Substitutions in a minibinder against the ATP synthase epsilon chain

Target, the ATP synthase epsilon chain: MARQIHVEVVAVEEAIWAGDADMLVARTTEGELGVLAGHAPLLGQLKEPSEVRVKRPEGDLAWEVAGGFLSVGADGVTVLAESAQPTEPSR

Starting binder: SNESPEERLKRIQKKVMRKGKRLFREVVALQAKENPTVEETEDAIKRTKKLIKLLAKYQMPKLEAFFKAVLNHLNMFLEYVKAEAAQ

Structure prediction before any mutation:
Amino acid sequence: MARQIHVEVVAVEEAIWAGDADMLVARTTEGELGVLAGHAPLLGQLKEPSEVRVKRPEGDLAWEVAGGFLSVGADGVTVLAESAQPTEPSR
Amino acid sequence: SNESPEERLKRIQKKVMRKGKRLFREVVALQAKENPTVEETEDAIKRTKKLIKLLAKYQMPKLEAFFKAVLNHLNMFLEYVKAEAAQ
Repeated sequence: MARQIHVEVVAVEEAIWAGDADMLVARTTEGELGVLAGHAPLLGQLKEPSEVRVKRPEGDLAWEVAGGFLSVGADGVTVLAESAQPTEPSR
Repeated sequence: SNESPEERLKRIQKKVMRKGKRLFREVVALQAKENPTVEETEDAIKRTKKLIKLLAKYQMPKLEAFFKAVLNHLNMFLEYVKAEAAQ
């Protein structure tokens, strides 16, 4: 059984999405980042604007995020954004 | 002048969010520095605690939770910086 990470995507005072994923993919100011279970702690600023994508067995989800920040901890990853709009995941 | 209490709260929340964005960028930059100092890290912690109080005061619990996580990262980072300074 592959380990999953808990993901929360939060706009300013609004929960956009929360759930488990195999991986979160985001682009930070330092480059593209894939977050799997067990990823080391990390704080990152997302590129403006950028796609945040979660990969899941039941299907991928994506958002175009503006003003985004990323926090990776032991139990999951949080994306904080000024706005997040659902999109089709990039291939 | 004729701003409602709700409009005033939203205006203040936008200002607090801008302070949060600037602080977050500074925290990321600090963690990327070649030789961060204990003083710089302790200052970032103090500023993050102040922001958390503002977020609570102006009813922004989701950002408050996010910056509490940032504070946890900074506390761990401080221990790293202290260990490097002791060498």

All structures and binding effects described here were predicted by computation, and none was measured in a laboratory.

Round 1. The starting binder, as the first reference, received F24→Y + Q59→M. F24 in helix 1 lay against target L43, G44 and F69, while loop residue Q59 grazed target E13. In silico, the pair lowered affinity. Y24 kept those contacts and added hydrogen bonds to the target backbone at G44 and L70, and M59 stayed peripheral. Burying a hydroxyl may have cost more than the bonds returned, though this round did not separate the substitutions.

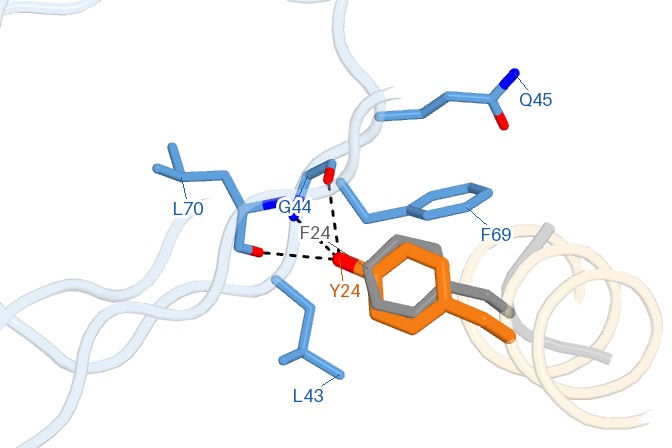
Binder F24→Y beside target L43, G44, Q45, F69 and L70, with the old side chain gray, the new one orange and target residues blue. Dashes in these pictures mark polar contacts in a single prediction; the discussion ignores those that don't recur across predictions.

Round 2. P61→D replaced a helix 3 proline that only brushed target E13. The predicted outcome for binding was essentially no change, and the reference stayed. D61 made no lasting contact with the target, suggesting that this position contributed little.

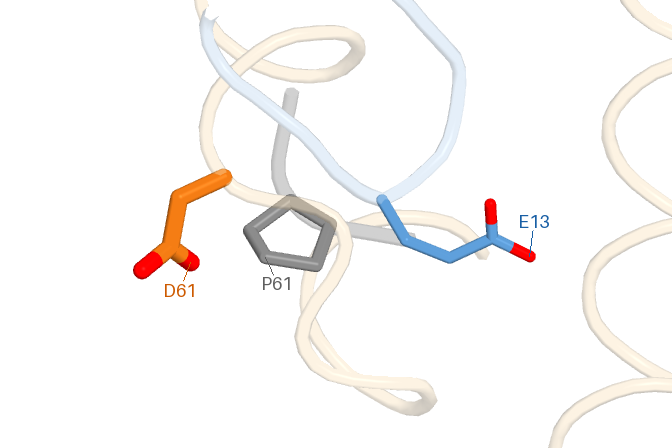
Binder P61→D near target E13.

Round 3. L63→F altered a helix 3 leucine that touched target V12 and L80 and made a backbone hydrogen bond to E13. The sequence containing it was predicted to bind about as tightly as the reference, which was kept. F63 retained both nonpolar contacts without the hydrogen bond, so the extra bulk seemed tolerated but unrewarded.

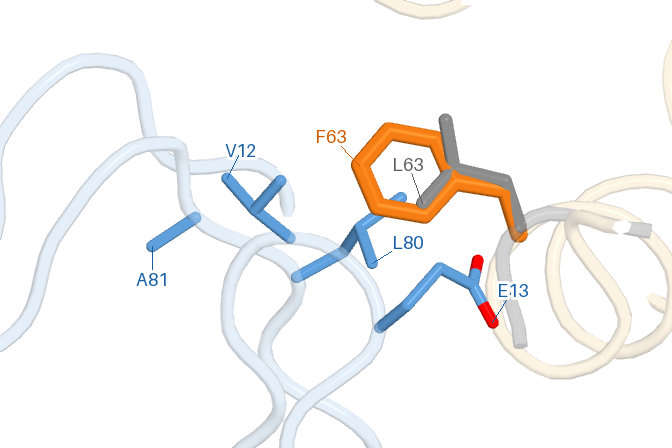
Binder L63→F with target V12, E13, L80 and A81.

Round 4. F66→V shortened a helix 3 residue whose ring rested on target strand residues F69, L70, S71, T78 and L80. In this variant, modelled binding was weaker than in the reference. V66 reached only T78 and L80. Elsewhere, binder K62 gained a salt bridge to target E8 and left A15, and binder M76 left target P41. Valine was probably too small to cover the surface beneath the ring.

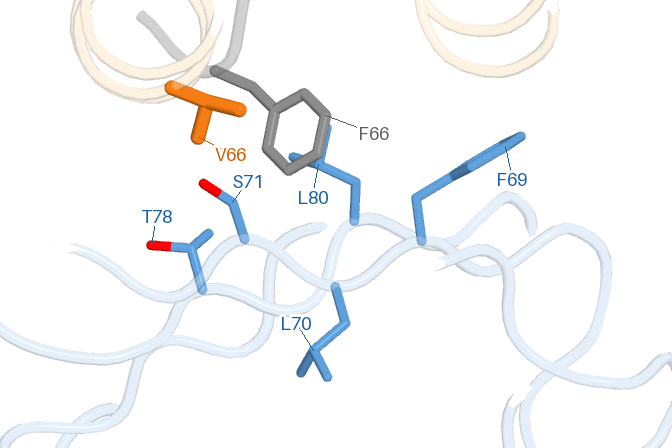
Binder F66→V against target F69, L70, S71, T78 and L80.

Round 5. V28→N + F66→N replaced the same ring along with a helix 1 valine that skimmed target L43. For predicted binding, the pair was very harmful. The binder adopted a different pose, with N28 against target F69 and N66 hydrogen bonded to the target backbone at A11 and V12. Losing a nonpolar anchor could explain the shift, although either substitution may have contributed.

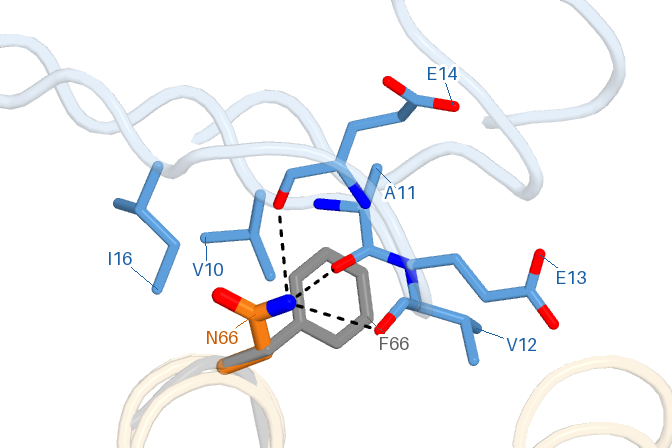
Binder F66→N near target V10 through E14 and I16, with the old binder laid onto the new pose.

Round 6. H73→S removed a helix 3 ring that contacted target P41, L42 and L43. The computed binding verdict was unfavorable. S73 touched only L43, and binder M76 also lost target P41. Serine was likely too short to span this stretch, where a target loop joined a strand.

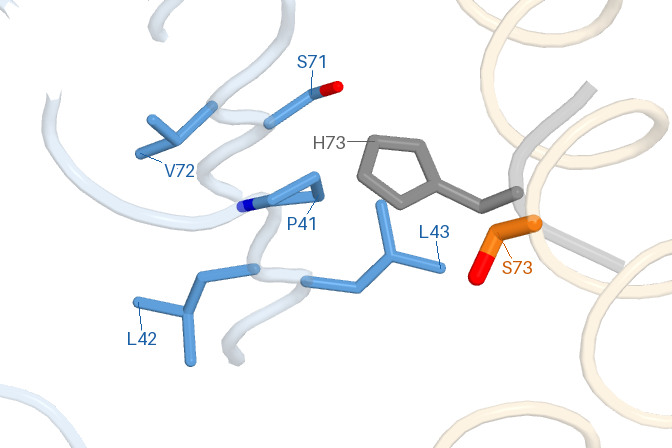
Binder H73→S with target P41, L42, L43, S71 and V72.

Round 7. A69→K lengthened a helix 3 residue that scarcely reached target S71. In silico, it raised affinity, and the variant became the reference. Binder K69 formed a salt bridge with target D75 and leaned on T78, while binder K62 lost target A15. The gain plausibly came from bringing a positive charge to an acidic loop residue beyond alanine's reach.

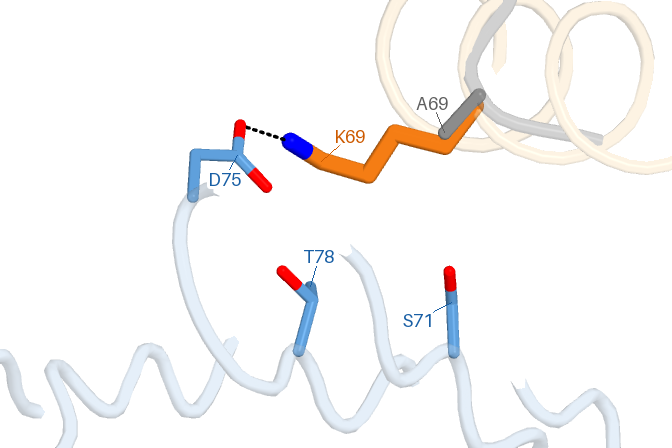
Binder A69→K beside target S71, D75 and T78.

Round 8. V27→F enlarged a helix 1 residue in marginal contact with target L43. The predicted outcome was a decline in binding. F27 settled against L43, binder M60 picked up target E13, and binder K62 regained target A15. These added contacts did not explain the decline.

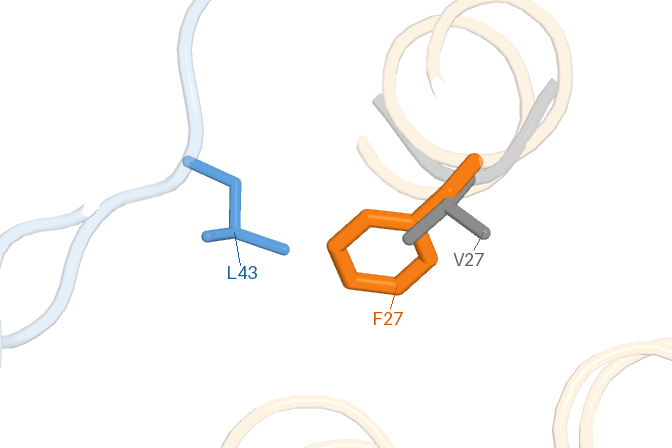
Binder V27→F next to target L43.

Round 9. L63→A + F66→Y changed two helix 3 residues, the leucine touching target V12 and L80 and the phenylalanine covering target F69, L70, S71, T78 and L80. The sequence containing both was predicted to bind far more loosely. A63 had only a backbone hydrogen bond to target E13, while Y66 exchanged packing against L70 for a hydrogen bond to its backbone. Reduced nonpolar contact, a buried hydroxyl or both could have been responsible.

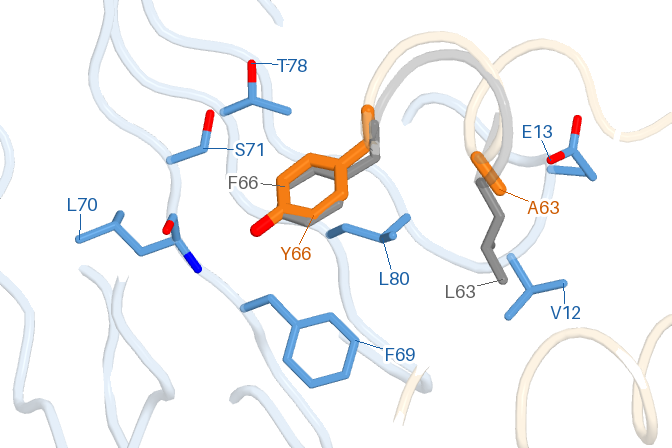
Binder L63→A + F66→Y with target V12, E13, F69, L70, S71, T78 and L80.

Round 10. M60→S + F66→L replaced a loop methionine, which had no persistent target contact in this reference, and the ring lying across the target strands. In this variant, modelled binding was much weaker. S60 remained unengaged, and L66 kept only target T78 and L80. Binder F24 lost target G44, though binder K69 gained a hydrogen bond to T78. The resemblance to round 4 suggested that an aliphatic side chain could not stand in for the ring, but leucine was not tested alone.

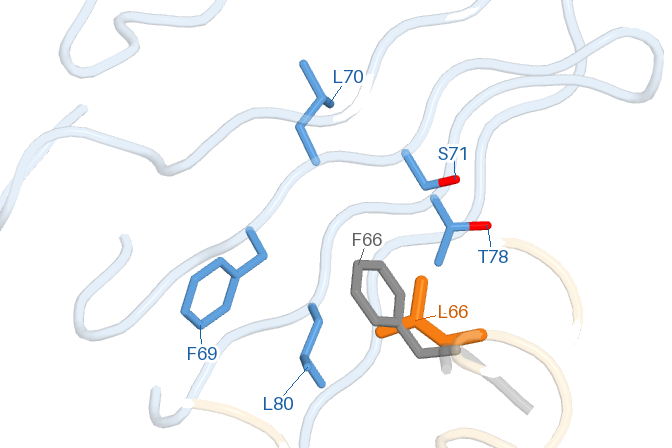
Binder F66→L over target F69, L70, S71, T78 and L80.

Round 11. F24→W + H73→F exchanged rings in helices 1 and 3. In this reference, F24 touched target L43, G44, Q45 and F69, while H73 touched target P41, L42 and L43 and hydrogen bonded to S71 and the V72 backbone. For computed binding, the pair was very harmful. W24 traded Q45 for L70, and F73 lost L42 and both hydrogen bonds. Binder Q31 and M60 gained contacts, but binder F66 and V70 lost target L70 and L43, respectively. Crowding by tryptophan and the loss of histidine's polar bonds were both plausible causes.

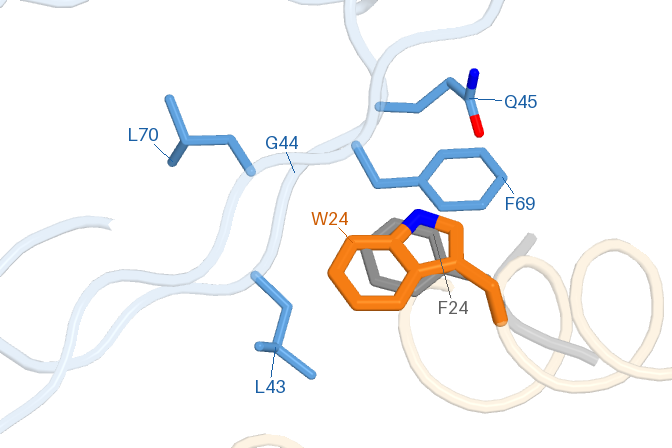
Binder F24→W among target L43, G44, Q45, F69 and L70.

Round 12. F24→Y, now alone, added a hydroxyl to the ring lying on target L43, G44, Q45 and F69. The predicted binding verdict was strongly unfavorable. Y24 again hydrogen bonded to the target backbone at G44 and L70, but lost Q45. Binder V28 left target L43 and binder F66 left target L70, although binder M60 and K62 gained loop contacts. The hydroxyl probably paid a price for shedding water and disturbed the neighboring packing.

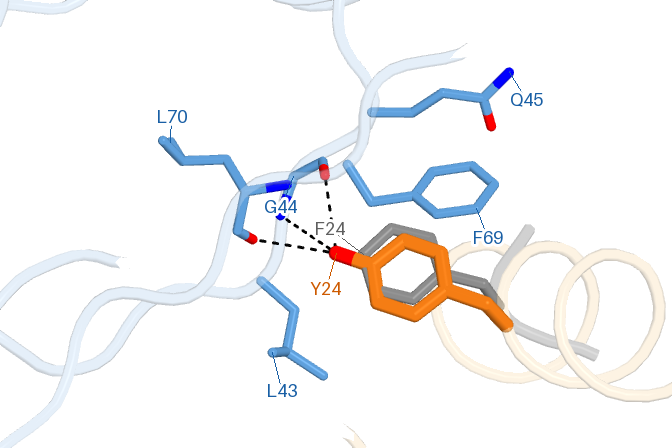
Binder F24→Y with target L43, G44, Q45, F69 and L70.

Round 13. K62→I replaced a helix 3 lysine that lay along target E13 and E14 without a salt bridge. In silico, it raised affinity, and this variant, which also carried K69, became the reference. I62 kept both glutamate contacts and added target V10 and V12, while binder F66 lost target L70. Despite the nearby acids, a compact nonpolar side chain apparently suited this spot better than a positive charge.

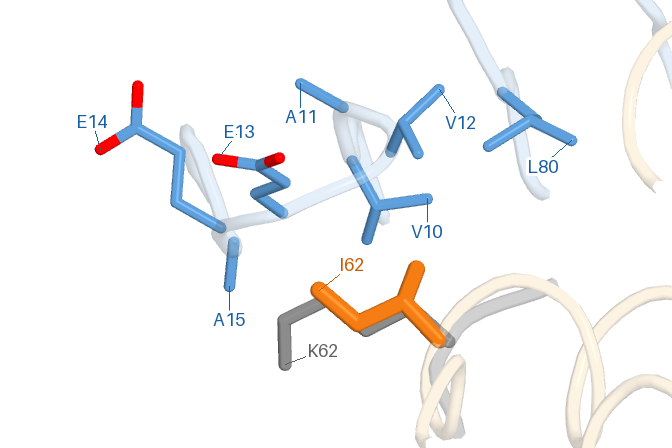
Binder K62→I alongside target V10 through A15 and L80.

Round 14. K21→H + R25→W replaced two basic residues in helix 1. K21 had touched target F69 and formed a salt bridge with E82, and R25 had rested on target Q45. The predicted outcome was a decline in binding. H21 kept both neighbors but made a hydrogen bond in place of the salt bridge, and W25 hardly reached Q45. Either the lost charge pair or the looser Q45 contact might have mattered.

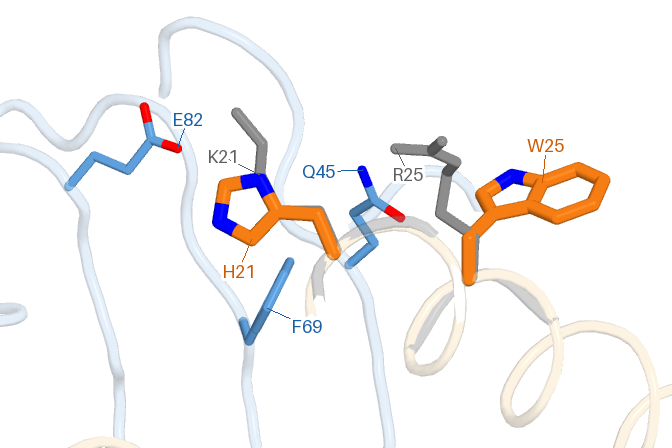
Binder K21→H + R25→W near target Q45, F69 and E82.

Round 15. Q31→F changed a helix 1 glutamine that only grazed target L43. The sequence containing it was predicted to bind far more loosely. F31 contacted target L43 and F69, with the binder in a different pose. The new ring may have competed for the surface that binder F24 had occupied.

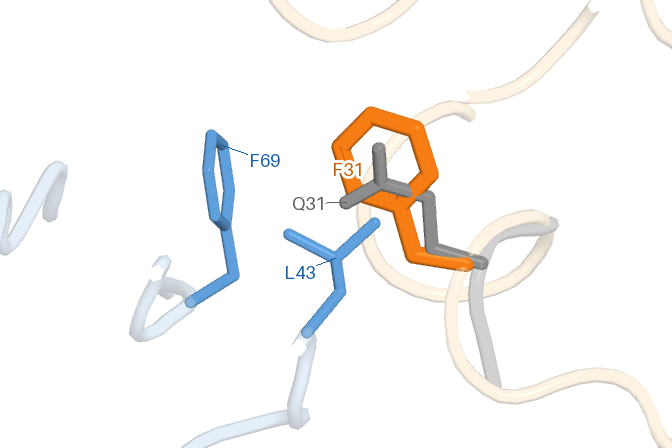
Binder Q31→F with target L43 and F69, the old binder superimposed on the new pose.

Round 16. I62→W enlarged the helix 3 residue lying against target V10, V12, E13 and E14. In this variant, modelled binding was weaker than in the reference. W62 exchanged V12 for A15, and binder F66 recovered target L70. Nonpolar character alone seemed insufficient, as the broad indole probably fitted this loop less well than isoleucine.

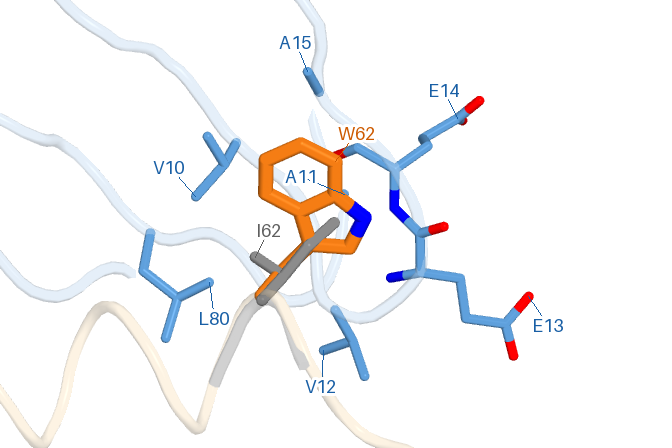
Binder I62→W beside target V10 through A15 and L80.

Round 17. V28→L + L63→V lengthened a helix 1 residue now touching target L43 and G44 and shortened the helix 3 residue on target V12 and L80. For predicted binding, the pair was beneficial, and both substitutions were kept. L28 additionally reached target Q45, while V63 held both of its partners. Binder F66 gained target L70 and binder K69 gained target S71, whereas binder M17 and I62 lost target E82 and V12, respectively. The helices may have seated better together, but neither substitution could be credited alone.

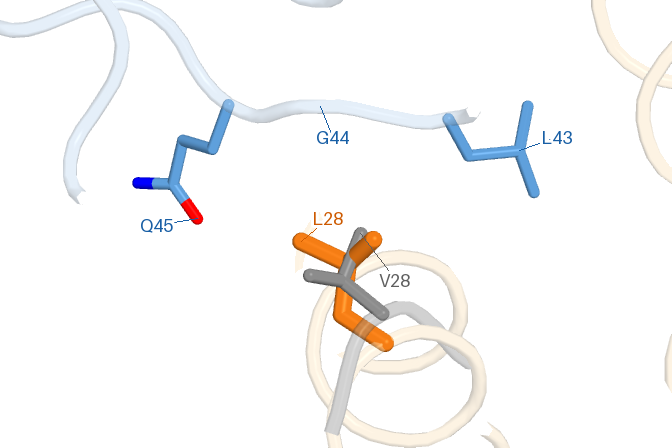
Binder V28→L against target L43, G44 and Q45.

The best design overall came from round 17 and carried V28→L + K62→I + L63→V + A69→K. It was predicted to bind far better than the start, and its interface was modelled with confidence.

Final binder: SNESPEERLKRIQKKVMRKGKRLFREVLALQAKENPTVEETEDAIKRTKKLIKLLAKYQMPIVEAFFKKVLNHLNMFLEYVKAEAAQ

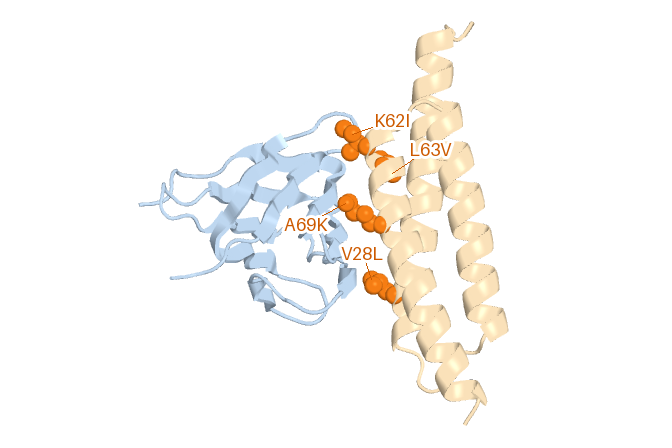
The whole final complex, with the target pale blue, the binder pale orange and side chains that differ from the start shown as orange spheres.

For this target, the predictions favored two binder phenylalanines at the center of the interface: F24 over target L43, G44, Q45 and F69, and F66 over target F69, L70, S71, T78 and L80. Around them, they favored medium-sized aliphatic residues: I62 by target V10, E13 and E14, and the combination of L28 on target L43 through Q45 with V63 on target V12 and L80. The preferred polar residues had specific partners, with binder K21 and K69 pairing with target E82 and D75, and binder H73 covering target P41 through L43 while hydrogen bonding to S71 and the V72 backbone. Binder M17, V70 and M76 supplied further nonpolar contacts but were never varied.

The predictions argued against tyrosine at binder position 24, serine at 73, phenylalanine at 27 or 31, and tryptophan at 62. Every variant that replaced F66 also fared worse, as did the joint replacement of K21 and R25. Added hydrogen bonds or bulk did not by themselves improve predicted binding, and all the gains came with both central phenylalanines left in place.